The target was immunity protein 51 of a polymorphic toxin system from Actinomycetes. Its binding site spanned several β-strands, the loops around them and a short helical stretch.

Target sequence: MTDPSYKVGGVTDRSTYAPFVFFEYDHRPGTYCLMLSDDCMADTAPVFKECDREGDGGGWNGVARSSLESRSPDLAPLITLESEPNMFVALSEDPFALQTLARYLQEAFQTPPILRALINTASPAWFA

Starting minibinder, 85 residues: SPEELAKAKENFAELLKAKDPAEAREIYERLTAEELASTYKVIKADLNRLVDEEGVVTEASDKDIRMLGERLQLLMAVRREKAAQ

This is the structural model for those sequences.
Amino acid sequence: MTDPSYKVGGVTDRSTYAPFVFFEYDHRPGTYCLMLSDDCMADTAPVFKECDREGDGGGWNGVARSSLESRSPDLAPLITLESEPNMFVALSEDPFALQTLARYLQEAFQTPPILRALINTASPAWFA
Amino acid sequence: SPEELAKAKENFAELLKAKDPAEAREIYERLTAEELASTYKVIKADLNRLVDEEGVVTEASDKDIRMLGERLQLLMAVRREKAAQ
């Protein structure tokens, strides 16, 4: 039985930015999460490997920084990356910033030439 | 180890009873670094399963995804706090 106090109205979006999931924390209203599970990272691992990078959460951190710095650098300070090797995680109190990042990352996920360019122009330090 | 996994599953079951992040934090604060690491794996595995469920998006599964995601972020925050001590 579902706890009656647990709200069904929080933002959860599994589809718009697929395979990335976008949601608002129930007990931290105004804090949003964008995440990618390692189960989905296999599709892009070969592209990272072509660029001598791991296609894990750290790899997607590098791509996220690269896309923000090149396309929307004023959004970068609004986003915190808290990824682990098996899960990419980005947090922000600005849903617009995360949704913008979500569009950039989805585009890269779907488009190998774009992903390669983002990896190759990124600072090597962003992949640590 | 099988013992670490069994303990992690017990910790996860207790976390599911926590009504909010404050109760979850109290649970995490009592755990060792090793127990937090193994509990992280159990929570993440369940979150992955829910996210990967084929073709079915329901209000209940969305709610569980948000809850597990929030609990997982909190666990990592507690791990960082303990490592800094």
């Amino acid at each position: 039985m579902t706890d009656p106090s647990y709200k069904v109205g929080g933002v959860t979006d599994r589809s718009t930015y697929a395979p990335f999931v976008f949601f608002e924390y129930d007990h931290r209203p105004g804090t949003y999460c964008l995440m990618l599970s390692d189960d989905c990272m296999a599709d892009t691992a070969p592209v990272f490997k072509e660029c001598d990078r791991e296609g894990d959460g750290g790899g997607w951190n590098g791509v996220a920084r690269s896309s923000l710095e090149s396309r929307s650098p004023d959004l970068a300070p609004l986003i915190t990356l808290e990824s682990e090797p098996n899960m990419f995680v980005a947090l922000s109190e600005d849903p617009f910033a995360l949704q913008t990042l979500a569009r950039y990352l989805q585009e890269a996920f779907q488009t190998p030439p774009i992903l390669r360019a983002l990896i190759n122009t990124a600072s090597p330090a962003w992949f640590a | 180890s099988p013992e670490e996994l069994a303990k992690a599953k017990e910790n996860f079951a207790e976390l599911l009873k926590a009504k909010d992040p404050a109760e979850a934090r109290e649970i995490y604060e009592r755990l060792t670094a090793e127990e937090l690491a193994s509990t992280y794996k159990v929570i993440k595995a369940d979150l992955n399963r829910l996210v990967d469920e084929e073709g079915v998006v329901t209000e209940a599964s969305d709610k569980d995804i948000r809850m597990l995601g929030e609990r997982l972020q909190l666990l990592m925050a507690v791990r960082r706090e303990k490592a800094a001590q």

The target's strands supplied nonpolar side chains such as Val21, Phe23, Met87 and Val89, while its loops supplied polar and charged ones, including Arg14, Asp26, His27 and Glu82. The binder met this surface mainly through helices 3 and 4. In each round, one mutation was made in the running best and the variant was compared with it. All structures and effects on binding described here were a structure prediction model's estimates, presumably reasonable but never measured.

## Round 1: R66L

Binder Arg66, in helix 4, lay against target Gly10, Thr12, Phe23 and Asp26, with a hydrogen bond to Thr12 and a salt bridge to Asp26. Changing it to leucine gave a far poorer predicted binder, and the starting design was retained. The model could not place the variant with confidence, probably because a shorter, nonpolar side chain could supply neither polar interaction.

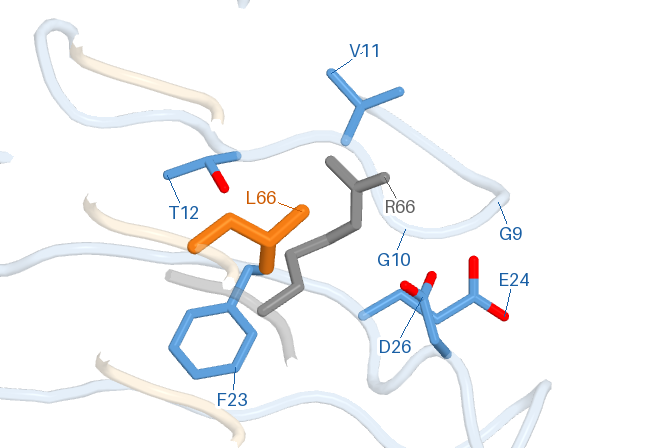
R66L near target Gly10, Thr12, Phe23 and Asp26, with the old side chain in gray, the new one in orange and target residues in blue. Dashes in these pictures mark polar contacts in a single prediction; only those that persist from model to model count as bonds in the text.

## Round 2: Q73K

Lysine replaced Gln73, a helix 4 residue that only grazed target Tyr25, Arg28, Glu82 and Leu91. Predicted binding was essentially unchanged, so glutamine stayed. The lysine rested against target Val89 and formed a salt bridge with Glu82, while binder Leu47 lost contact with target Met35. The new charge pair may have only repaid the cost of removing water from the charged groups.

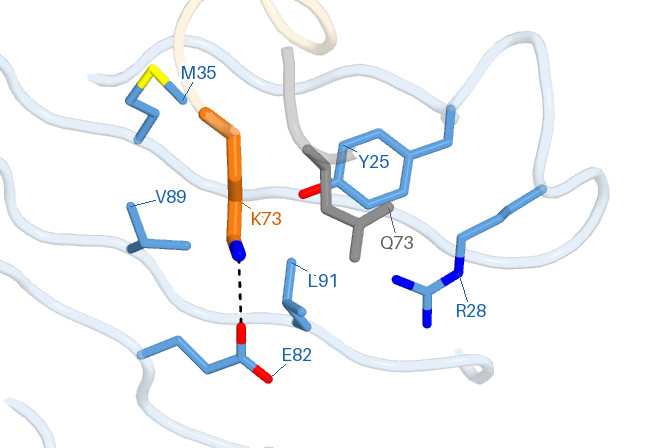
Q73K beside target Tyr25, Glu82 and Val89.

## Round 3: Y40F

Tyr40, in binder helix 3, was hydrogen-bonded to target Asn86. Mutation to phenylalanine removed its hydroxyl and preserved the ring. The result was a large predicted gain, and this variant became the running best.

Phe40 packed against target Asn86 and Met87, and binder Arg66 gained a hydrogen bond to the backbone of target Gly10. A plain ring probably suited the methionine surface better, since a hydroxyl at an interface can give up more in bonds to water than it recovers.

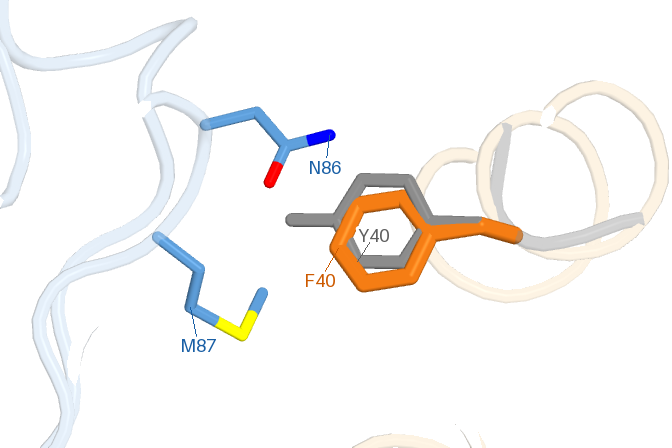
Y40F beside target Asn86 and Met87, with the old binder superimposed on the new pose.

## Round 4: R66Y

Binder Arg66, now bonded to target Gly10 as well as Thr12 and Asp26, was changed to tyrosine. By the model, the variant was far less likely to bind, and it was discarded. No reliable binding arrangement emerged. Although tyrosine is large and can donate a hydrogen bond, its rigid, neutral ring apparently could not stand in for a flexible, positively charged side chain.

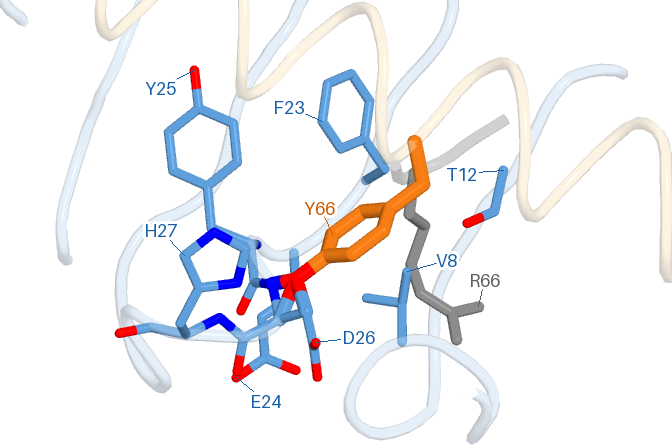
R66Y with target Thr12, Phe23 and Asp26.

## Round 5: S61T

Ser61, in binder helix 4, made a hydrogen bond to target Arg14. Substituting threonine brought neither a predicted gain nor a loss, and serine was kept. Thr61 scarcely reached Arg14, and binder Asp62 lost its salt bridge to the same residue. These polar links therefore seemed to contribute little.

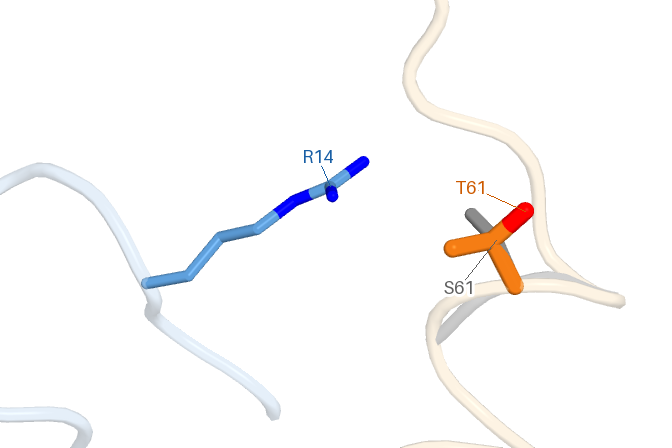
S61T next to target Arg14.

## Round 6: P21A

Alanine was substituted for Pro21, which sat in binder helix 2 against target His27. A large predicted loss followed, and the running best stood. Alanine made only marginal contact with the histidine. The proline ring may have provided a fitted packing surface, and its restricted backbone may also have helped to shape this part of the binder.

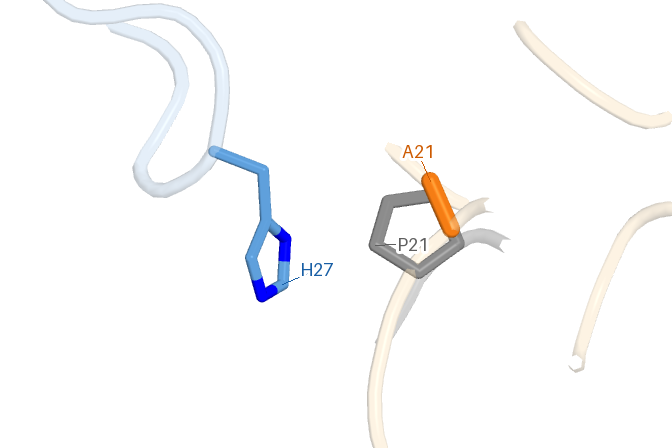
P21A next to target His27.

## Round 7: E70T

Binder Glu70, in helix 4, lay against target Tyr25 and His27 and hydrogen-bonded to both the backbone and side chain of His27. With threonine in its place, the design was a much poorer predicted binder and was dropped. Its placement on the target was uncertain. Threonine was probably too short to reach the loop, and its β-branched side chain is also less favorable in a helix.

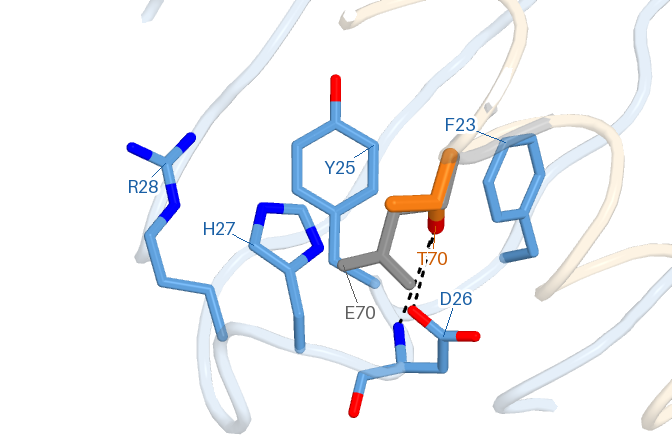
E70T with target Tyr25, Asp26 and His27.

## Round 8: V51W

Val51, in binder helix 3, touched target Val21 and was exchanged for tryptophan. The model rated binding far less likely, so valine remained.

The tryptophan contacted target Thr12, Arg14 and Val21, and its backbone hydrogen-bonded to Arg14. Other contacts appeared nearby, but binder Ser61 and Asp62 lost their polar links to target Arg14, and binder Arg66 lost its bond to target Gly10. The bulky ring probably distorted a region that fitted a small residue. Additional contacts did not necessarily mean a better fit.

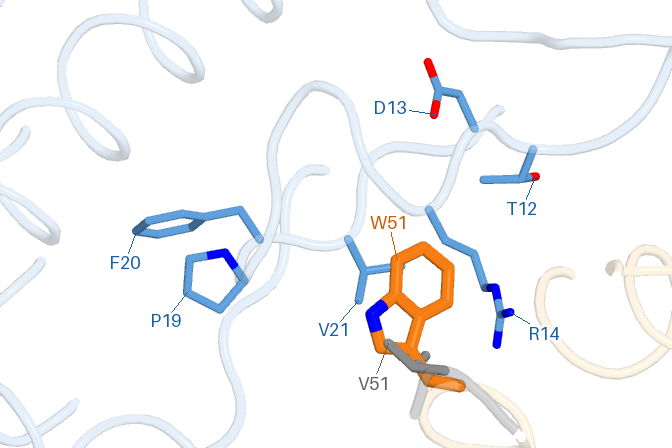
V51W among target Thr12, Arg14 and Val21.

## Round 9: R66E

Glutamate reversed the charge of binder Arg66, which had paired with target Asp26 and contacted Gly10, Thr12 and Phe23. The predicted loss was large, and the mutation was rejected. Glu66 still touched Gly10 and Phe23 and hydrogen-bonded to Thr12, but it placed a negative charge beside Asp26. Losing the positive side chain, with repulsion added, probably outweighed a new salt bridge from binder Lys63 to that aspartate.

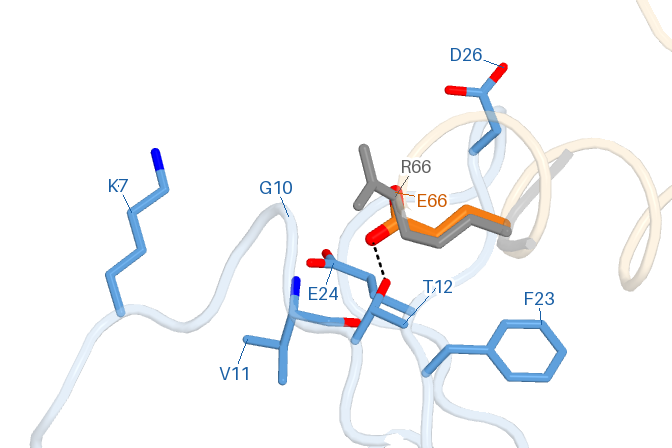
R66E near target Gly10, Thr12, Phe23 and Asp26.

## Round 10: L50Q

Leu50, in binder helix 3, used its backbone to hydrogen-bond to target Arg14. A glutamine variant was about equally likely to bind, by the model, and was not adopted. The same bond persisted. Because that contact belonged to the main chain, the identity of the side chain presumably mattered little.

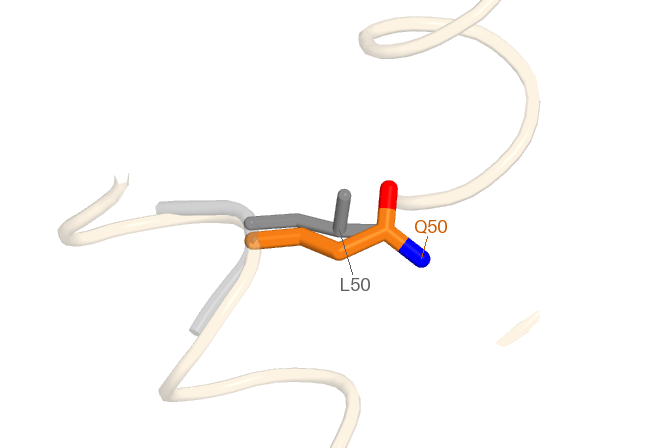
L50Q, with no target residue near enough to be drawn.

## Round 11: K41E

Lys41, also in binder helix 3, had no consistent contact with the target and was changed to glutamate. This produced a better predicted binder, and K41E joined Y40F in the running best.

Glu41 hydrogen-bonded to target Asn86, although binder Lys44 lost a salt bridge to target Asp39. A carboxylate readily accepts a hydrogen bond from an asparagine amide, so the gain plausibly came from giving an unengaged position a partner.

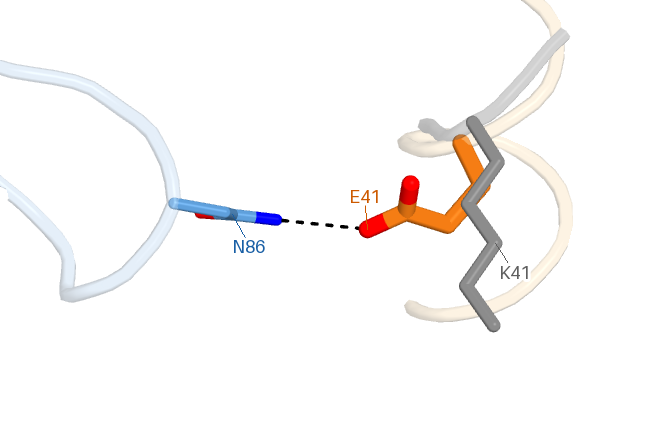
K41E beside target Asn86.

## Round 12: M76H

Binder Met76, in helix 4, rested on target Glu84. Histidine at this position made binding less likely, by the model, and was not carried forward. It rested on the same glutamate, so the contacts did not explain the difference. Flexible methionine may simply have conformed to the surface better than a rigid, polar ring.

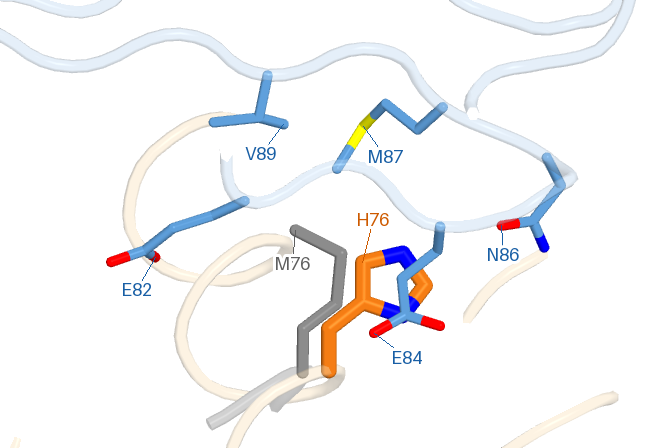
M76H with target Glu82, Glu84, Met87 and Val89.

## Round 13: R66H

Histidine took the place of binder Arg66, which still hydrogen-bonded to target Gly10 and Thr12, touched Phe23 and paired with Asp26. The variant was a far poorer predicted binder and was set aside. The model found no dependable pose for it. Short and mostly uncharged at neutral pH, histidine probably shared the weakness of leucine, tyrosine and glutamate: none combined arginine's reach, positive charge and hydrogen bond donors.

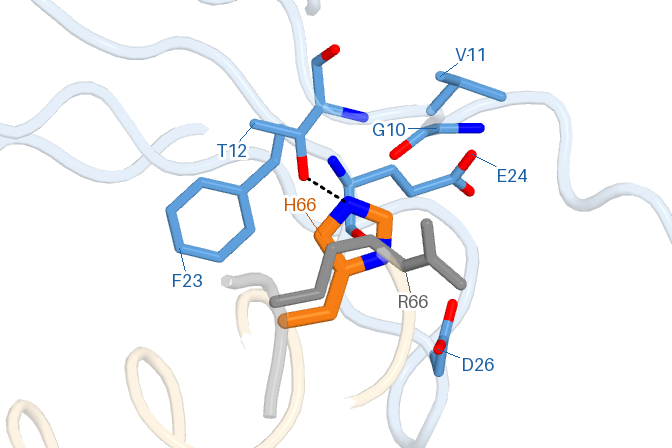
R66H among target Gly10, Thr12, Phe23 and Asp26.

## Round 14: K19I

Lys19, in a binder loop, brushed target His27 and was mutated to isoleucine. The outcome was a predicted loss, leaving the running best as it was. Isoleucine made equally faint contact, so the interface offered no clear explanation. A branched, nonpolar residue may have suited the loop poorly.

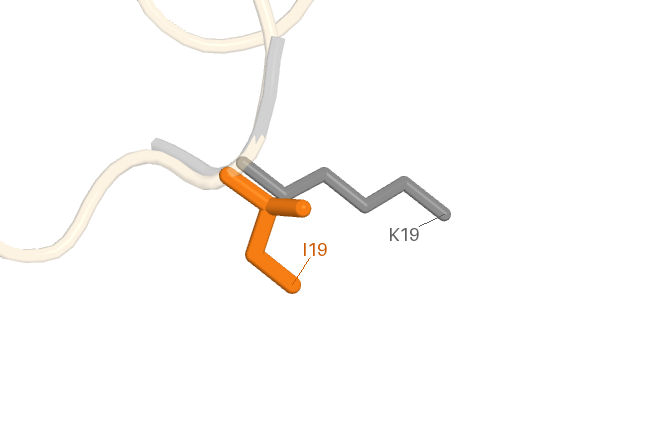
K19I, with no target residue close enough to appear.

## Round 15: Q73V

In the running best, binder Gln73 now lay against target Tyr25 and hydrogen-bonded to Glu82. Replacing it with valine made the design more likely to bind, by the model, and the mutation was carried forward.

Val73 packed against target Val89. Binder Met76 gained contact with target Ser83, and binder Glu70 traded its hydrogen bond to the side chain of target His27 for one to the Asp26 backbone. Lysine had also reached Val89 in round 2, on an earlier background, without a predicted gain. Valine's advantage therefore probably lay in meeting this nonpolar strand surface compactly and without a charge.

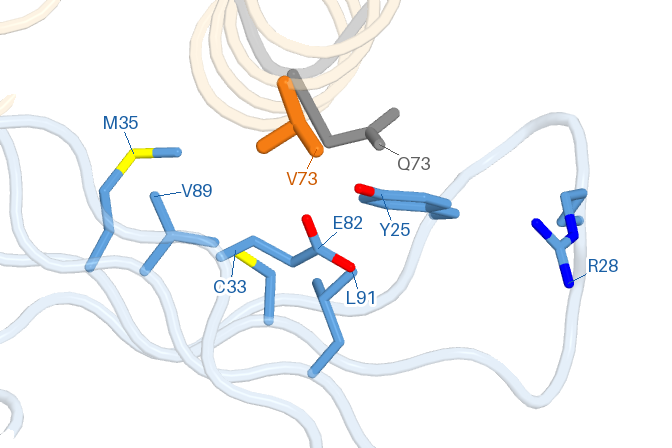
Q73V near target Tyr25, Glu82, Val89 and Leu91.

## Round 16: E53D

Glu53, a binder loop residue at the fringe of target Arg14, was shortened to aspartate. Predicted binding stayed about level, and glutamate was retained. Aspartate likewise only skimmed the arginine, consistent with a peripheral position where side-chain length had little influence.

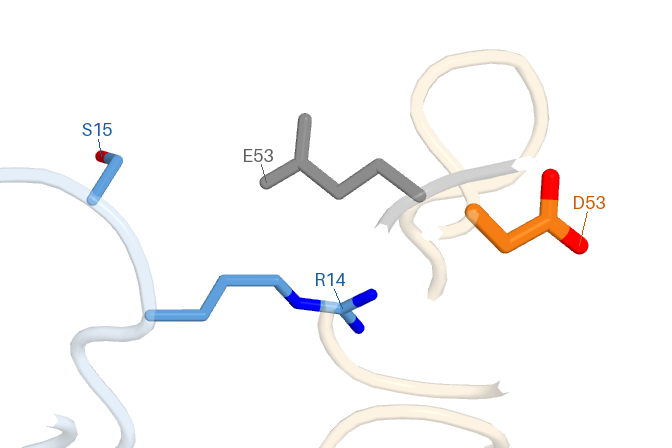
E53D near target Arg14 and Ser15.

## Round 17: K44R

Lys44, in binder helix 3, formed a salt bridge with target Asp38 and lay along Met87. Arginine in its place gave a poorer predicted binder, so lysine stayed. Arg44 preserved those contacts and added a hydrogen bond to target Ser37 and a salt bridge to Asp39. The contacts alone did not account for the loss, although the broader charged group may have been harder to accommodate.

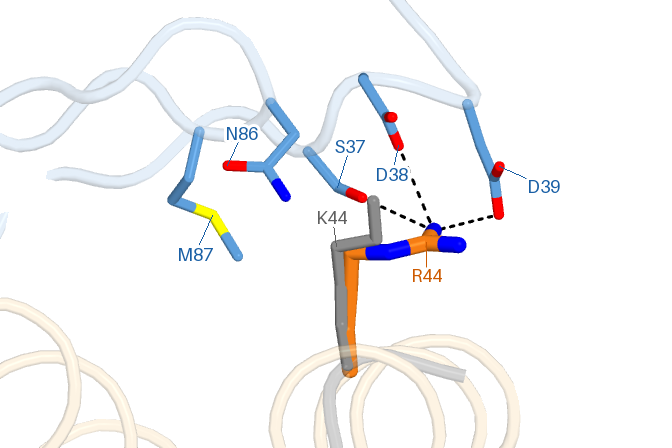
K44R with target Ser37, Asp38, Asp39 and Met87.

## The resulting design

The best design overall carried Y40F, K41E and Q73V. It was a far better predicted binder than the start, with a confidently modelled interface.

Final sequence: SPEELAKAKENFAELLKAKDPAEAREIYERLTAEELASTFEVIKADLNRLVDEEGVVTEASDKDIRMLGERLVLLMAVRREKAAQ

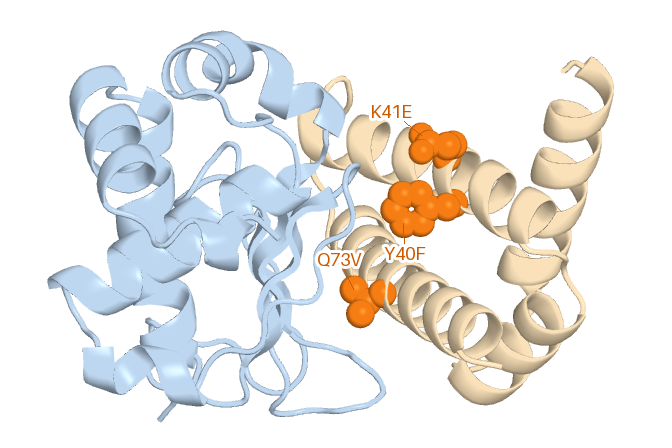
The whole final complex, with the target in pale blue, the binder in pale orange and the side chains changed by Y40F, K41E and Q73V as orange spheres.

The predictions favored a binder that engaged the target's Gly10 to Thr12 and Tyr25 to His27 loops through specific side chains. Binder Arg66 supplied a long, positive hydrogen bond donor beside target Asp26, binder Glu70 reached the loop backbone, and binder Pro21 packed against target His27. Every replacement tried at these positions caused a large predicted loss.

Over the strands, the predictions favored nonpolar binder residues of suitable size: Phe40 on target Met87, Val51 on target Val21, and Val73 and Met76 on target Val89. Alongside them, they favored binder Glu41 as an acceptor for target Asn86 and binder Lys44 as a partner for target Asp38. Binder positions 50, 53 and 61 tolerated the substitutions tried.

By the model, the binder changes to avoid were replacing Arg66 or Pro21, shortening Glu70, restoring the hydroxyl at position 40 and placing a bulky ring at position 51. Smaller predicted losses argued against isoleucine at 19, histidine at 76 and arginine at 44, even though each preserved or extended the original contacts.